Target, a DUF402 domain-containing protein from Deinococcus: MHSVKVERHDTLRRQHHTNTGIREVDFYREHDHGLYVARPFYGHPRIAYWQAHLLPALGVQLCRYTLHGGRRDFDYYLDIARIRQEDGLWEMRDLYLDVVLWEGVRAEILDTDELLEARRAQFVSEEEALYAVERAHVILNQLAQHAYRPQEWLRAQGIVLEWREPVLA

Starting binder, a nanobody: QVQLQESGGGLVQAGGSLRLSCAASERISRTAAMGWYRQAPGKEREFVATIDSSDDTYYADSVKGRFTISRDNAKNTVYLQMNSLKPEDTAVYYCAAGRIPKHPDDLYWGQGTQVTVSS

The site centered on the target's Gly43–Ile47 loop. The nanobody's framework and CDR2 met this loop and a second around target His68, while CDR3 reached toward target Phe74, Tyr77 and several charged residues. Numbering is sequential along each chain. All structures and binding outcomes here were computed, not measured.

Each candidate was made from the best design so far, the parent. The first carried Y58D/R99V/P101G/H103N. On the target, Tyr58 had rested against Arg46, Gly69 and Gly70, and Pro101 against Phe74 and Tyr77. Arg99's backbone had hydrogen-bonded to target His44, and His103 to target Glu114. Adding these replacements was predicted to make binding weaker. No reliable pose emerged, leaving the cause unclear.

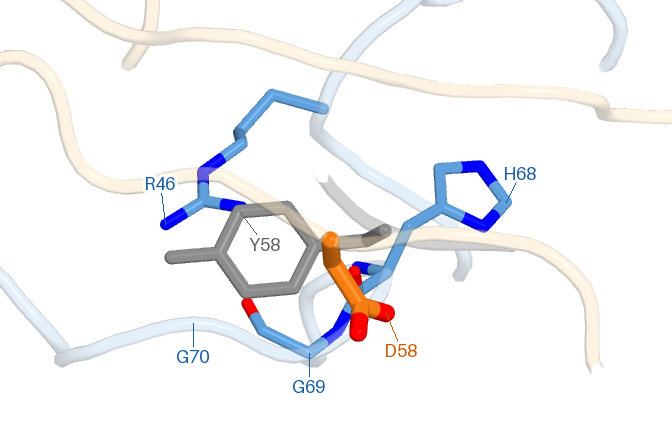
Y58D near target Arg46 and Gly69, with the old side chain gray, the new one orange and target residues blue. These views use one predicted model apiece and draw its polar contacts as dashes; the discussion ignores those that don't recur across predictions.

H103N/L107V changed His103 again, along with Leu107, which lay against target Gly43 and His44. Grafting the pair onto the parent improved its modelled grip, and both were kept. Asn103 hydrogen-bonded to target Lys5, and Val107 still touched target His44. Binder Pro104 gained contact with target Tyr65, and Asp105 a salt bridge to target Arg23, suggesting that CDR3 had settled more favorably.

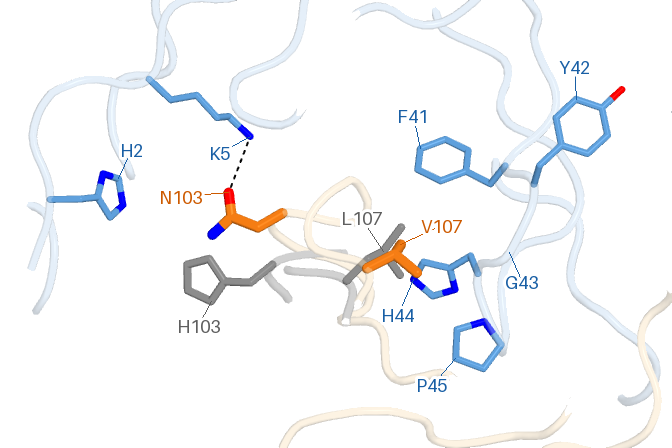
H103N/L107V with target Lys5, Gly43 and His44.

Next came I100V/P101G. Ile100 had touched target Ile47, while Pro101 met target Phe74 and Tyr77 and bonded through its backbone to target Tyr65. The computed effect on binding was favorable, and this became the parent. Gly101 made little contact, but Val100 nestled among target Arg46, Ile47, Tyr65, Leu67 and Phe74. Glycine's flexibility may have let the smaller valine settle into this largely hydrophobic patch.

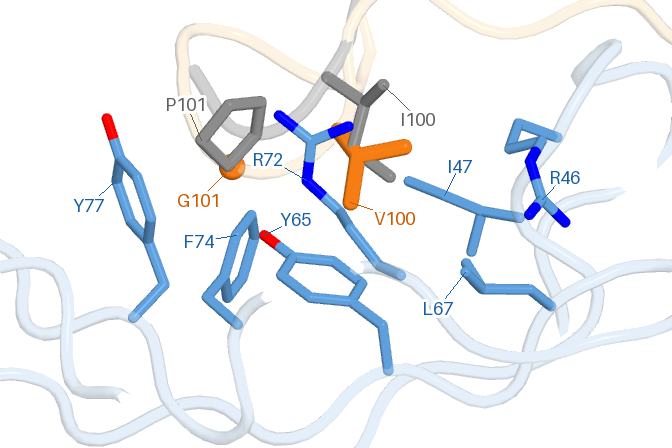
I100V/P101G with target Ile47, Tyr65, Phe74 and Tyr77.

G35L/A96W enlarged Gly35, which grazed target Pro45, and Ala96, which pressed against it. This was predicted to be a far poorer binder than the parent. It had no dependable pose, perhaps because the added bulk left no room for the target loop.

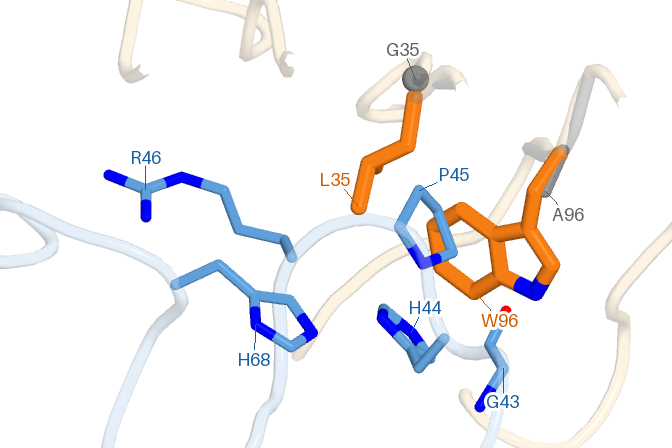
G35L/A96W laid onto the parent's pose, near target His44 and Pro45.

In T50Q/A96G/A97Y/D106Y, three replacements surrounded target Pro45: Thr50 had bonded to its backbone, Ala96 leaned on it and Ala97 brushed it. Asp106 had hydrogen-bonded to target Asn19. The computed verdict was strongly detrimental. Gln50 and Tyr106 added contacts with target Arg46 and Thr20, respectively, but binder Tyr37 lost its packing against target Gly43 and His44 and its bond to target His68. Those losses may have outweighed the gains.

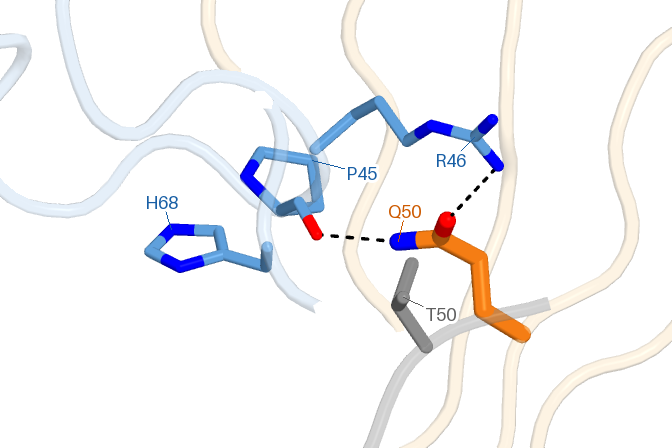
T50Q with target Pro45, Arg46 and His68.

Y58H/N103E altered Tyr58, by now both packed against and hydrogen-bonded to target Arg46, and Asn103, the partner of target Lys5. The pair was expected to weaken the interaction greatly. Without a trustworthy pose, contacts could not explain why.

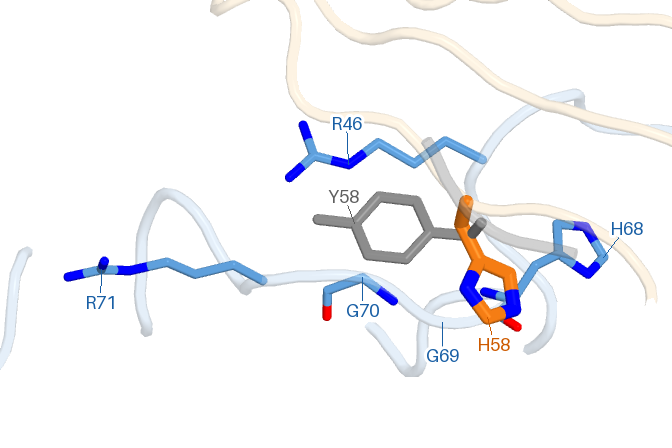
Y58H with target Arg46, Gly69 and Arg71.

D52T/S53G/Y58D/R99V revisited Tyr58 and Arg99, adding Asp52, which skimmed target Arg46, and Ser53, which had no steady partner. These replacements were predicted to make binding much weaker. Val99 kept the backbone bond to target His44, and Thr52 touched target Arg46. Asp58 met target His68 and Gly69 but left Arg46, while binder Tyr37 lost its bond to His68. Removing the aromatic ring from the arginine was a plausible cost.

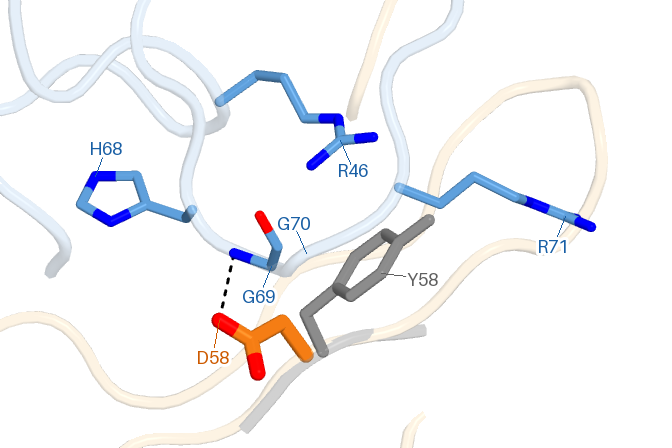
Y58D with target Arg46, His68 and Gly69.

Y58N/G98L replaced the same tyrosine and Gly98, which lightly touched target His44 and Pro45. Grafting them onto the parent sharply loosened its predicted grip. The pose was uncertain, so ring loss and crowding by leucine both remained possible causes.

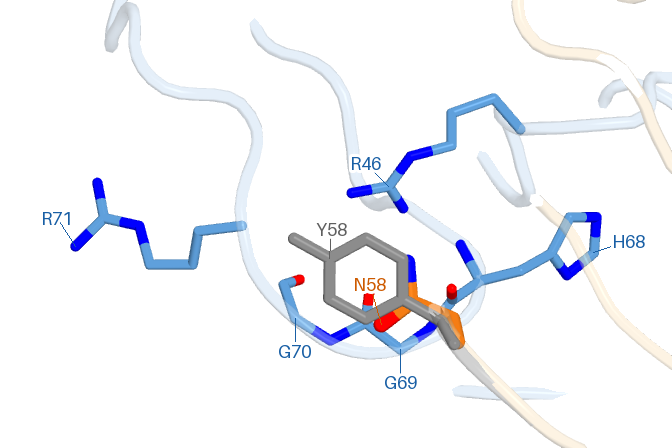
Y58N laid onto the parent's pose, near target Arg46 and Gly69.

M34V/D105N changed Met34, which grazed target Pro45, and Asp105, which formed salt bridges with target Arg23 and Arg39 but sat near the like-charged target Glu7. The modelled effect was detrimental. Val34 remained peripheral, while Asn105 hydrogen-bonded to target Glu7 and Arg39. The salt bridges were probably worth more than the relief from repulsion.

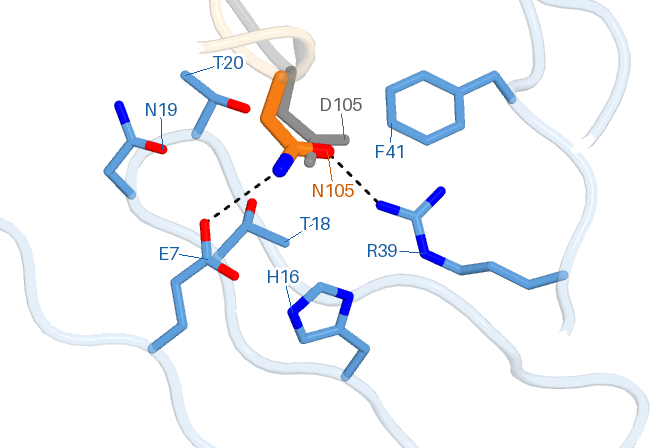
D105N with target Glu7, Thr18, Arg39 and Phe41.

Y58F/G98R/V100T/G101A removed the hydroxyl beside target Arg46, made the valine in the hydrophobic patch polar, and enlarged two glycines that scarcely met the target. The prediction was a much poorer binder than the parent. No convincing pose was found, and no single replacement could be blamed.

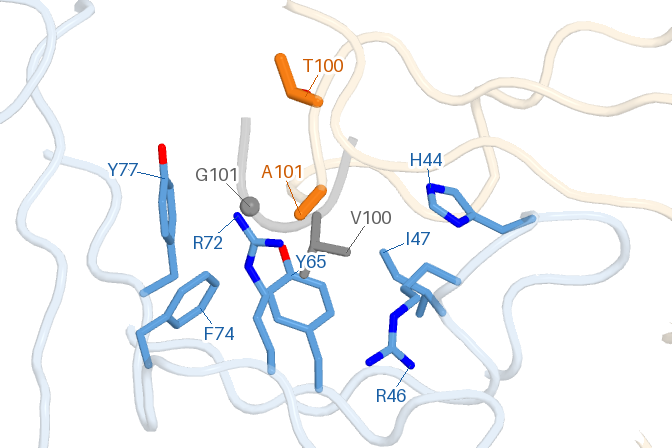
V100T/G101A laid onto the parent's pose, near target Ile47, Tyr65 and Phe74.

A97L/V100F enlarged Ala97, at the edge of target Pro45, and Val100 in its patch. The computed verdict was heavily unfavorable. Phe100 kept the hydrophobic partners but lost target Arg46, Leu97 gained nothing, and binder Ala96 lost its packing against target Pro45. The extra volume may have kept CDR3 from seating closely.

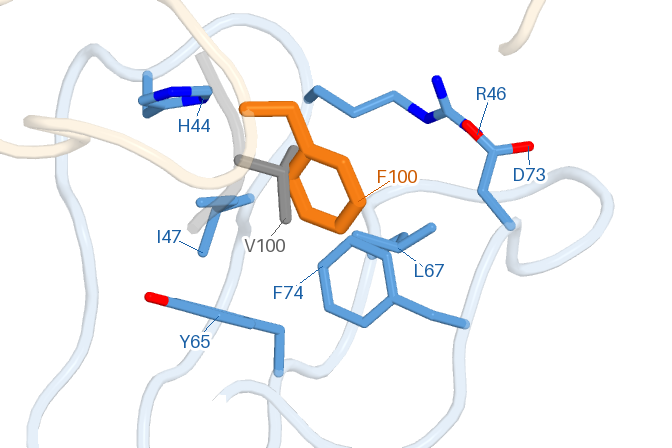
V100F with target Ile47, Tyr65, Leu67 and Phe74.

T31R/A33N/A96T/D106T followed. Thr31 had lacked a steady partner, while Ala33, Ala96 and Asp106 had contacted target Arg46, Pro45 and Asn19, respectively. The set strengthened the predicted interaction and was carried forward. Arg31 formed a salt bridge with target Asp111, Asn33 lay against target Pro45 and Arg46, Thr96 only brushed that loop, and Thr106 kept the bond to target Asn19. The added CDR1 contacts may have helped, though none was tested alone.

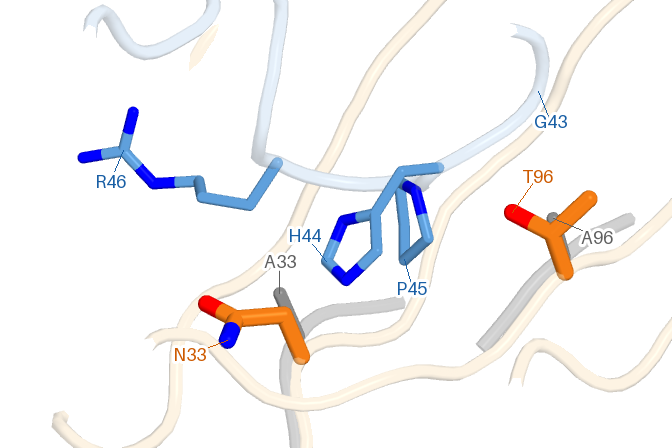
A33N/A96T with target Gly43, His44, Pro45 and Arg46.

R99G/D105K removed the side chain of Arg99, whose backbone bonded to target His44, and reversed the charge facing target Arg23 and Arg39. Adding the pair was expected to make binding far weaker. The pose shifted, Lys105 paired with target Asp79 instead, and Gly99 lost the backbone bond. Repulsion from the two arginines and a looser backbone could both have contributed.

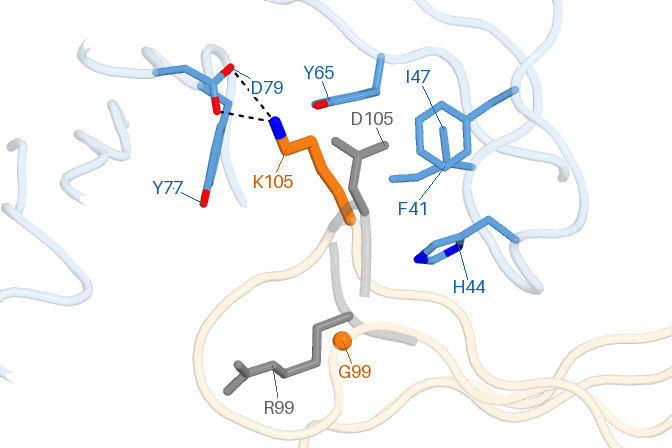
R99G/D105K with the parent laid onto the new pose, near target His44, Tyr77 and Asp79.

M34F/T96S changed two residues with only glancing contact around target Pro45. Grafting them on left the modelled grip about the same, and the parent was retained. Phe34 stayed peripheral, and Ser96 bonded to the backbone of target Gly43. Binder Arg31 lost its salt bridge, suggesting that the bridge was either minor or compensated for.

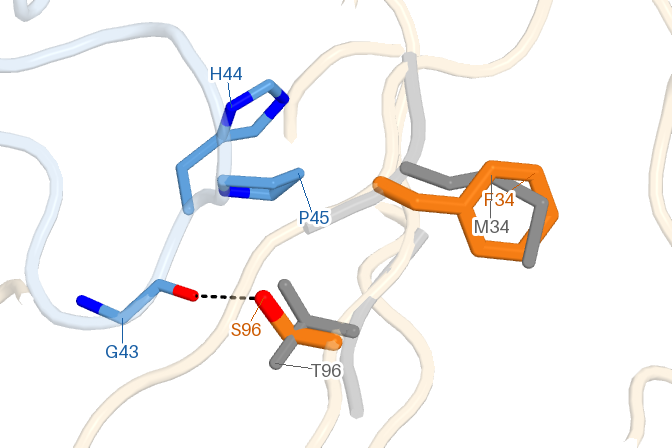
M34F/T96S with target Gly43, His44 and Pro45.

N33S/Y58D/T96A/R99V altered Asn33 and Tyr58, both against target Arg46, and Thr96 and Arg99, both beside target His44. The predicted effect was severely detrimental. Ser33 lost target Pro45, Ala96 regained it, and Val99 kept the backbone bond. Asp58 again left target Arg46, a loss that new salt bridges from binder Asp52 and Asp56 apparently did not repay.

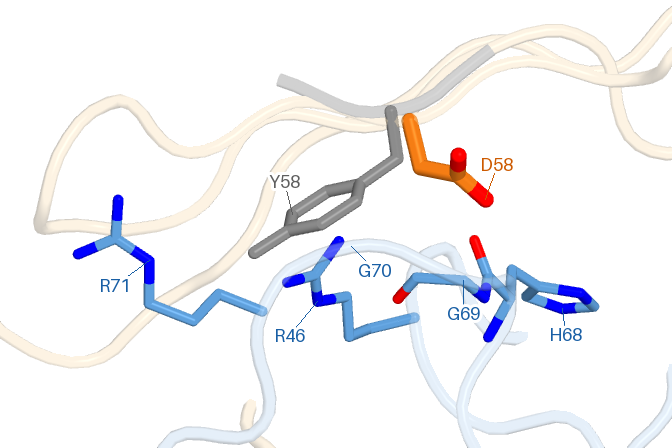
Y58D with target Arg46, His68, Gly69 and Arg71.

The best design carried T31R/A33N/A96T/I100V/P101G/H103N/D106T/L107V. Its interface was confidently modelled, and it was predicted to bind far better than the start.

Final sequence: QVQLQESGGGLVQAGGSLRLSCAASERISRRANMGWYRQAPGKEREFVATIDSSDDTYYADSVKGRFTISRDNAKNTVYLQMNSLKPEDTAVYYCTAGRVGKNPDTVYWGQGTQVTVSS

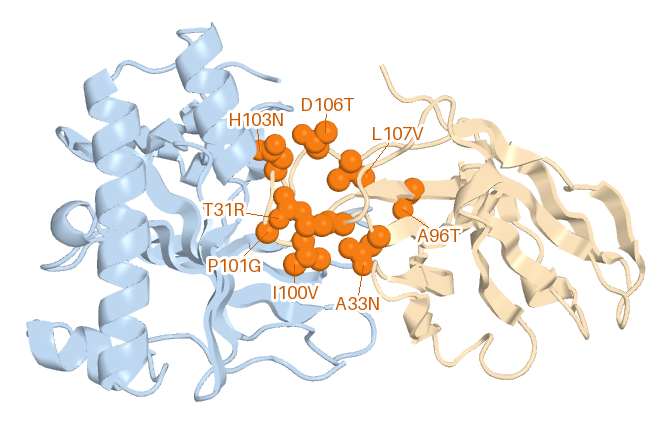
The final complex, with the target pale blue, the binder pale orange and side chains that differ from the start as orange spheres.

For this target, the predictions favored a close fit around its Gly43–Ile47 loop, held by binder Tyr37, Thr50, Trp109 and the backbone at 99. They favored tyrosine at binder position 58 against target Arg46: every candidate replacing it fared worse, although each carried other replacements too. In CDR3, they preferred a compact hydrophobic residue at 100 followed by glycine, a neutral hydrogen-bonding residue at 103 facing target Lys5, and an acid at 105 for target Arg23 and Arg39. Binder Lys102, never varied, complemented target Asp98, Asp111 and Glu114. Combinations that put bulk at binder positions 35, 97, 98 or 100, placed tryptophan at 96, or removed the negative charge at 105 were disfavored, even when they created new contacts.